Engineer: The target is a Nudix hydrolase domain-containing protein from Alphaproteobacteria: MESGAPFHGGKIALLHDRTLLVYLRDDKPDIPYPACWDLPGGGREGSESPLDCVRRESREEFGIDILPEAIIWQTFLPPALPGRAGSYFFVATLDAVQISKVVFGDEGQDWAMMDIDEYIDHPRGIQFLKQRLKEFLKASGYGNAEGQ

The starting minibinder, with 72 residues, is: ETLAEAFERLPSSSDFDYALDDAAEEGGGEMTPEAMVKVAEVLQSFLDNSPGDYSEEDRANIRKLIEILKNQ

Where do they meet?

Analyst: Binder helix 2 lies across target H8, P32, Y33 and F128, with salt bridges to target R25, R84 and R132. Helix 1 and binder L20, M31 and V39 gather around the target loop from A80 to R84. Nothing here is measured in a lab, as both structures and outcomes are computed.

Engineer: With that design as the template, what does D21G+F46I do?

Analyst: It is predicted to destabilize the complex greatly. Binder D21 hydrogen-bonds to the target A80 backbone and leans on target F128, whereas glycine only grazes the loop and may loosen helix 2. Position 46 loses a faint touch on target P32, and binder D22 and E25 lose polar contacts too.

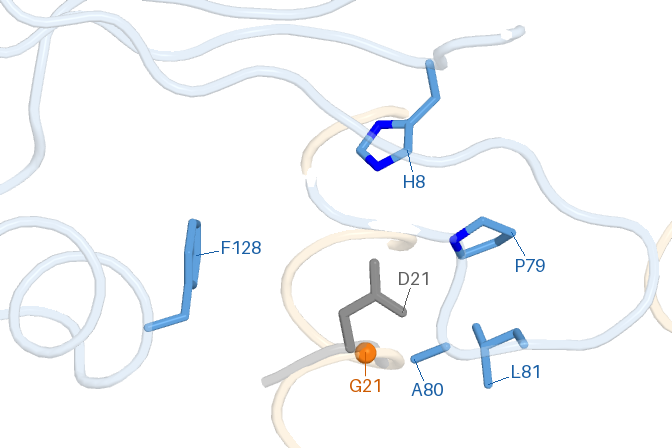
D21G near target A80, L81 and F128, with the old side chain gray, the new one orange and target residues blue. Dashes in these pictures mark polar contacts in a single prediction; only those that persist from model to model count as bonds in the text.

Engineer: And S14L+L20W?

Analyst: The prediction is strong destabilization, with no reliable placement of the binder. Leucine cannot make the side-chain hydrogen bonding of binder S14 to target H8, and tryptophan may be too large where L20 meets target L81. Either could be responsible.

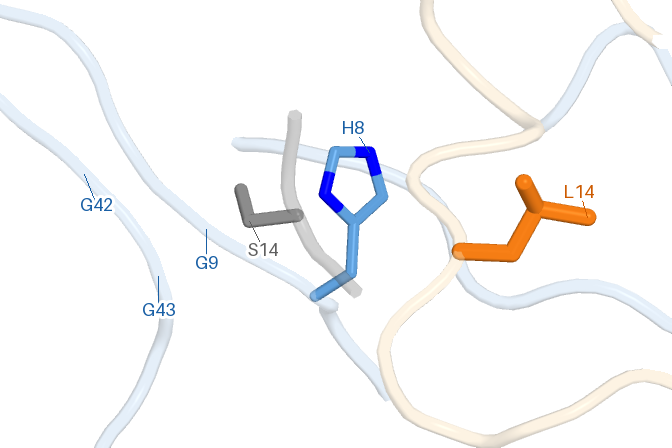
S14L laid onto the template's pose, near target H8, G9, G42 and G43.

Engineer: What about F7Y+E25K?

Analyst: This mutant is predicted to destabilize the complex. Tyrosine keeps the contacts of binder F7 with target L81, P82 and R84. Lysine replaces the salt bridge to target R132 with neighboring positive charges, a plausible but unisolated cause.

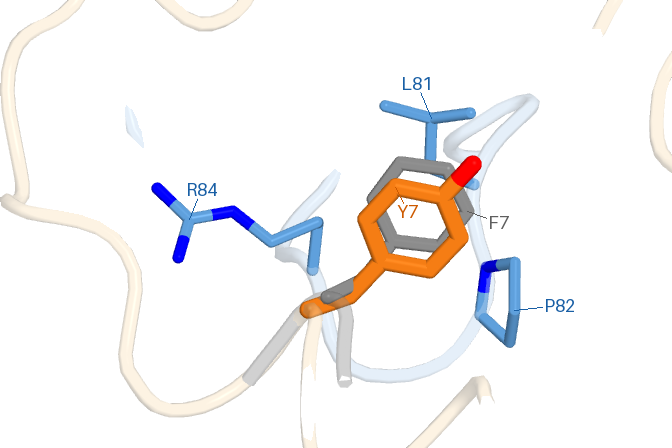
F7Y beside target L81, P82 and R84.

Engineer: How does D15G+S50H fare?

Analyst: Destabilization is predicted. Glycine gives up binder D15's salt bridge to target R25 and most of its contact with target P32. Histidine preserves the hydrogen bond from loop position 50 to the target D30 backbone, so the visible loss is at 15.

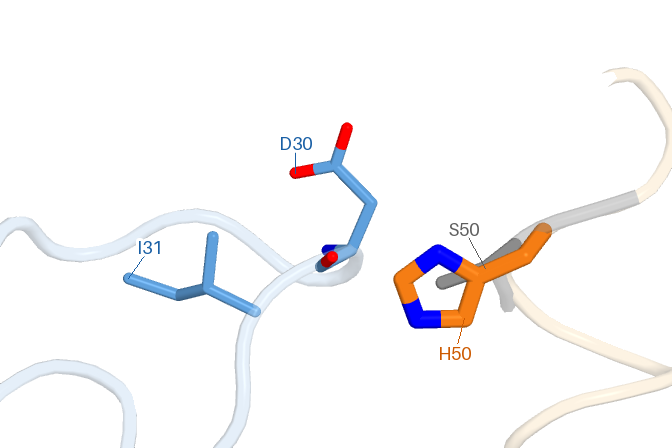
S50H beside target D30 and I31.

Engineer: And S12A+L20F?

Analyst: The pair is predicted to destabilize the complex severely. Binder S12 only brushes target R84, and phenylalanine at 20 still meets target L81. However, binder A4 and F7 slip off target P82, and F7 loses its backbone hydrogen bond to R84. The larger ring may displace helix 1.

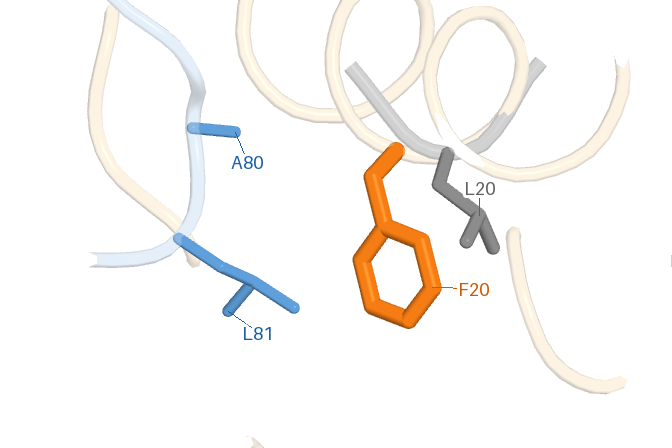
L20F beside target A80 and L81.

Engineer: What happens with F16L+E25A?

Analyst: Predicted stability is essentially unchanged. Position 16 loses a faint touch on target R84, and alanine at 25 abandons target Q131 and R132. The R132 salt bridge therefore looks dispensable. Even binder D15's bridge to target R25 disappears without a net cost.

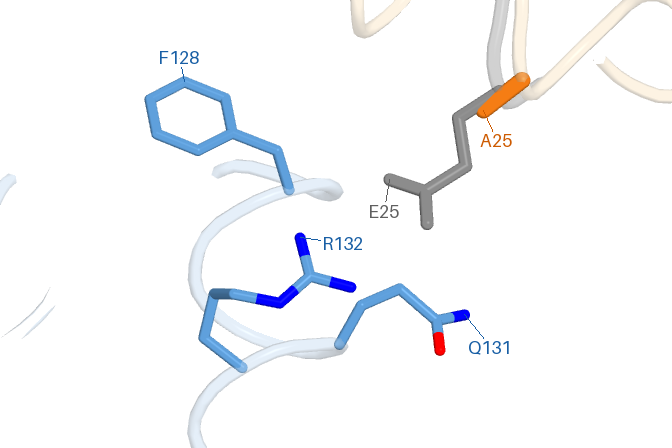
E25A near target F128, Q131 and R132.

Engineer: What about D22E alone?

Analyst: It is predicted to stabilize the complex, and becomes the template. Glutamate keeps the hydrogen bonds to target Y33 and the F128 backbone, and its extra methylene lets it reach the target Q127 backbone as well. That apparently outweighs binder D21 losing its bond to target A80.

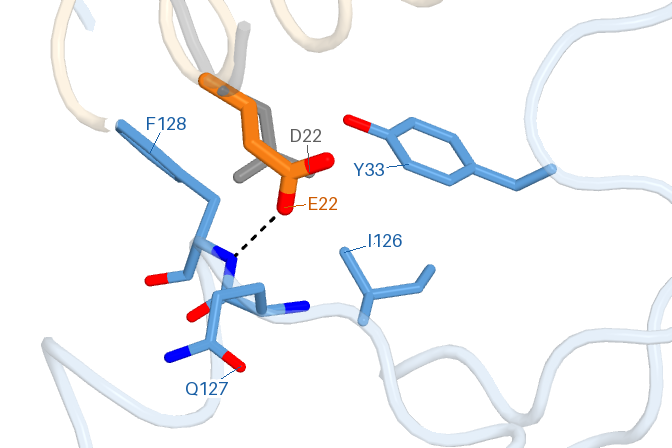
D22E among target Y33, I126, Q127 and F128.

Engineer: And L3M+A19N?

Analyst: A large destabilization is predicted, and the binder's position becomes uncertain. In the template, binder L3 rests on target P82 and A19 on target Y33. Asparagine may be too polar for that aromatic contact, though methionine could also contribute.

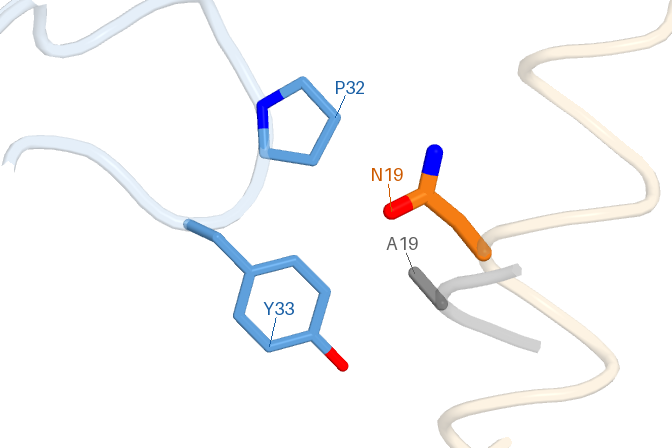
A19N beside target P32 and Y33.

Engineer: How about S14D+F16E?

Analyst: The complex is predicted to be about as stable as before. Aspartate at 14 keeps a hydrogen bond to target H8 and reaches target G42 and the G43 backbone. Glutamate at 16 largely withdraws from target P32. Gains and losses may cancel, so the template stays.

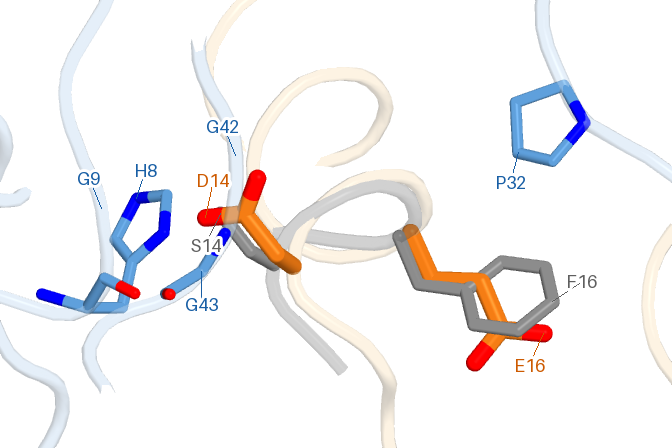
S14D+F16E near target H8, P32, G42 and G43.

Engineer: What does S12L+Y18D do?

Analyst: This mutant is predicted to stabilize the complex, and both substitutions enter the template. Binder Y18 reaches target H8, G10, K11, S87 and F128. Aspartate keeps only F128 among those, but its backbone hydrogen-bonds to target Y33, while binder D21 regains the target A80 backbone. Leucine at 12 merely skims target R84. Removing the ring may let helix 2 settle differently, although neither substitution is isolated.

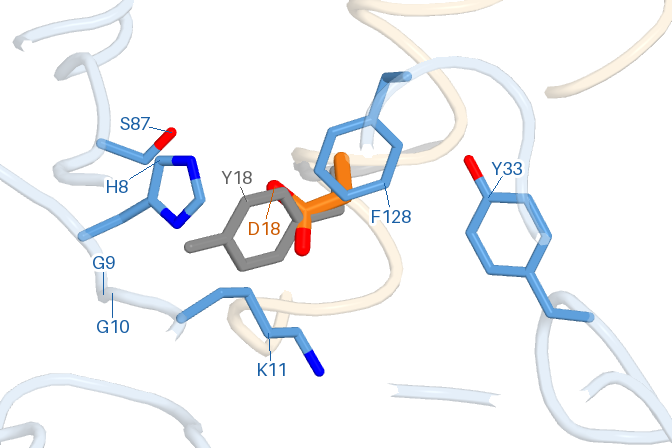
Y18D among target H8, K11, Y33, S87 and F128.

Engineer: And E22D+V42R?

Analyst: Stabilization is predicted, making this the template. Back at aspartate, binder 22 releases target Q127 but holds Y33 and F128, and the binder A19 backbone gains a hydrogen bond to Y33. The shorter side chain may suit the altered helix. Binder 42 has no lasting target contact as either residue, so contacts cannot explain any part it plays.

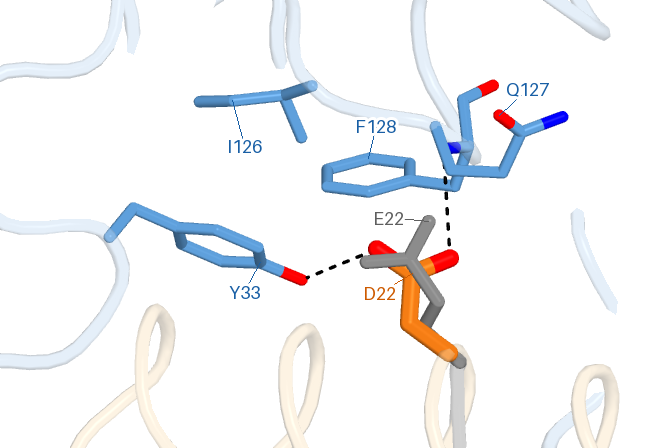
E22D among target Y33, I126, Q127 and F128.

Engineer: What about D22E+M36E?

Analyst: Together they are predicted to destabilize the complex. Glutamate at 22 reaches target Q127 again, but the backbones of binder D18 and A19 lose their hydrogen bonds to target Y33. Binder 36 stays off the target, and any effect on the fold is unresolved.

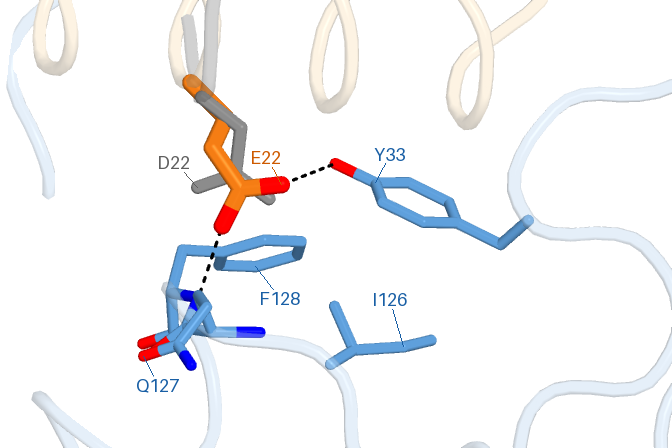
D22E near target Y33, Q127 and F128.

Engineer: How does D21E+M31I fare?

Analyst: The predicted effect is destabilizing. Glutamate at 21 keeps the bond to the target A80 backbone and adds contact with P79. Isoleucine at 31 loses methionine's hold on target L81 and P82, suggesting that the shorter, branched side chain cannot reach.

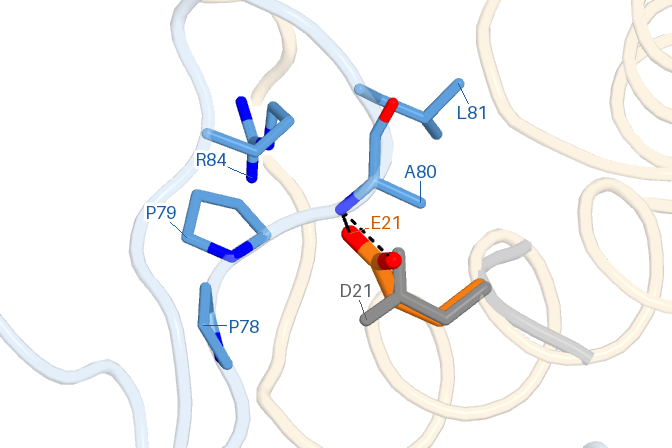
D21E beside target P79, A80 and L81.

Engineer: And D22E+R59M?

Analyst: This pair is predicted to destabilize the complex. Binder 59, in helix 4, does not engage the target. Glutamate at 22 again gains target Q127 while binder D18 and A19 lose their bonds to target Y33.

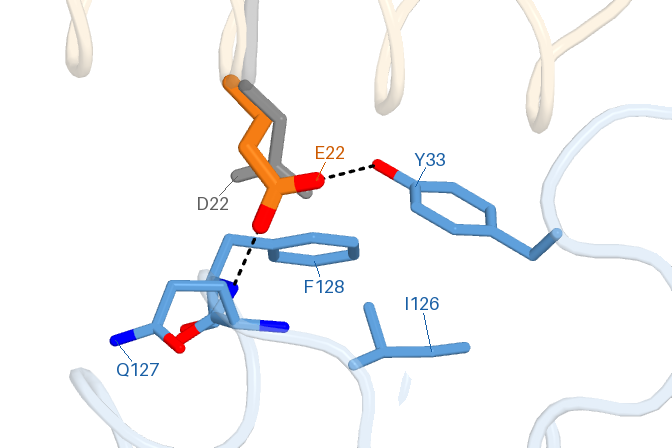
D22E beside target Y33, Q127 and F128.

Engineer: What about A4E+D22E?

Analyst: A less stable complex is predicted. Glutamate at 4 keeps target P82 and adds G83. Glutamate at 22 misses target Q127 this time, and the same backbone bonds to target Y33 disappear.

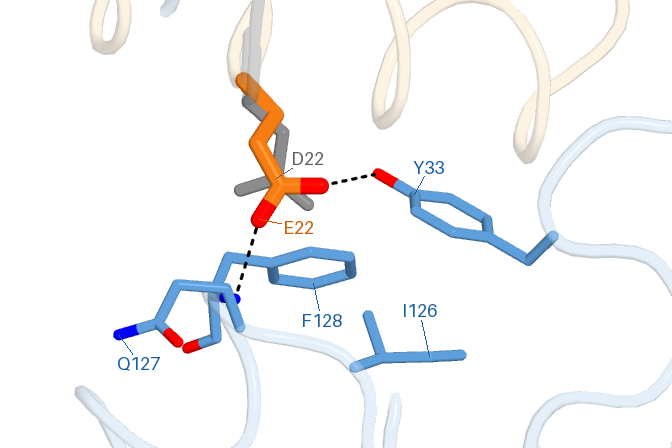
D22E with target Y33, I126, Q127 and F128.

Engineer: And R59M alone?

Analyst: No appreciable change in stability is predicted, and neither side chain engages the target. That points to D22E as the cost in D22E+R59M. A substitution that helps the starting design can thus hurt once the surrounding sequence changes.

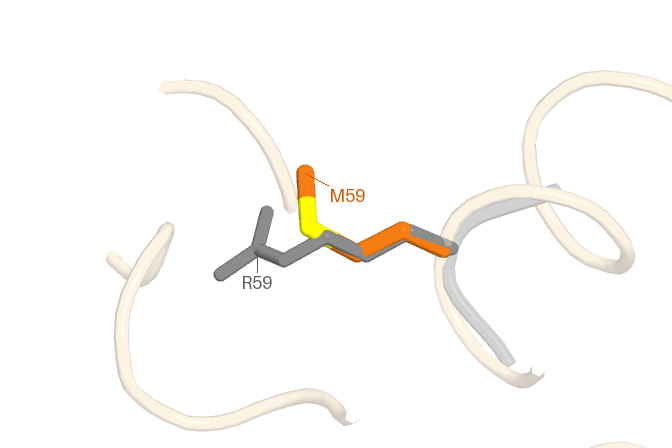
R59M, with no target residue close enough to draw.

Engineer: What does L20I do?

Analyst: It is predicted to destabilize the complex. Isoleucine still touches target L81, but binder L3 leaves target P82, and binder D18 and A19 lose their bonds to target Y33. Branching next to the backbone may shift the helices. With the tryptophan and phenylalanine mutants, this suggests that shape matters here beyond hydrophobicity.

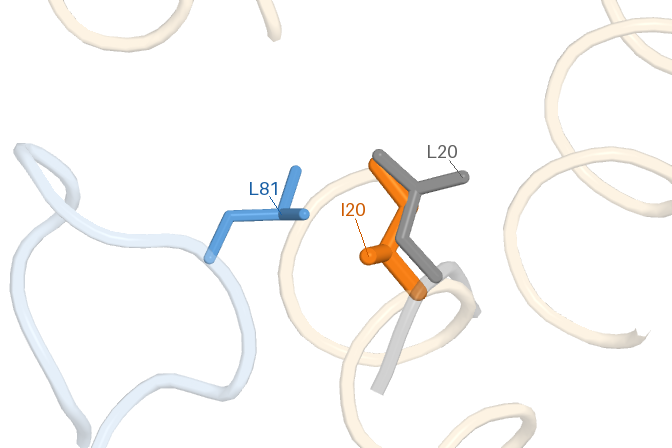
L20I beside target L81.

Engineer: How about F16Y+A19L?

Analyst: Predicted stability falls. Tyrosine at 16 still meets target P32, and leucine at 19 keeps alanine's contacts with P32 and Y33. Binder N49 loses touch with target P29, but the contacts offer little explanation.

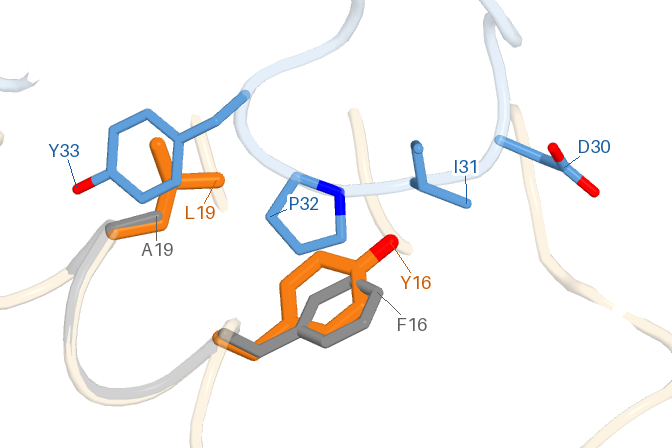
F16Y+A19L near target I31, P32 and Y33.

Engineer: And A24I+V39F?

Analyst: The mutant is predicted to destabilize the complex sharply, leaving no dependable binding arrangement. In the template, binder A24 just grazes target A80 and L81, and binder V39 rests against L81. Enlarging both probably overfills that space.

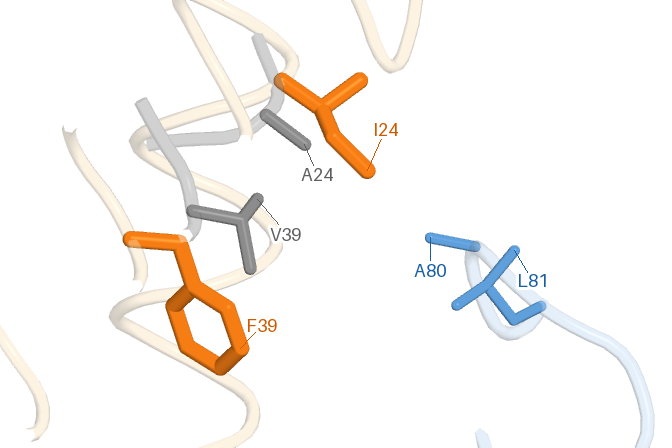
A24I+V39F near target A80 and L81.

Engineer: Which design comes out best?

Analyst: The one carrying S12L+Y18D+V42R, with position 22 back at aspartate. It is predicted to form a far more stable complex than the start, with a confidently modelled interface: ETLAEAFERLPLSSDFDDALDDAAEEGGGEMTPEAMVKVAERLQSFLDNSPGDYSEEDRANIRKLIEILKNQ

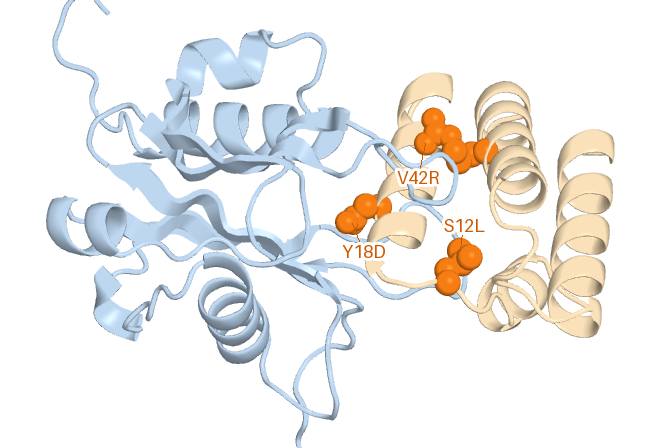
The final complex, with the target pale blue, the binder pale orange and side chains that differ from the start as orange spheres.

Engineer: So what does this target want from a binder?

Analyst: The predictions favor a close-fitting nonpolar cradle for target L81 and P82, built from binder L3, A4, F7, L20, M31 and V39. Leucine is preferred at 20. Mutants that add bulk at 20, or at 24 and 39, or that shorten M31 fare poorly, though these come as pairs.

Along helix 2, they favor short polar side chains: serine or aspartate at 14 for target H8, D15 and D17 facing target R25 and R84, and D21 for the target A80 backbone. Target Y33 and F128 are best met by binder D18, a small A19 and D22, with the backbone at 18 and 19 bonding to Y33. In that setting, glutamate at 22 is disfavored despite its longer reach.

Binder 16 and 59 look more forgiving, and the salt bridge from 25 seems optional. Drawing on paired substitutions, the predictions also caution against glycine at 15 or 21, leucine at 14, and a positive charge facing target R132.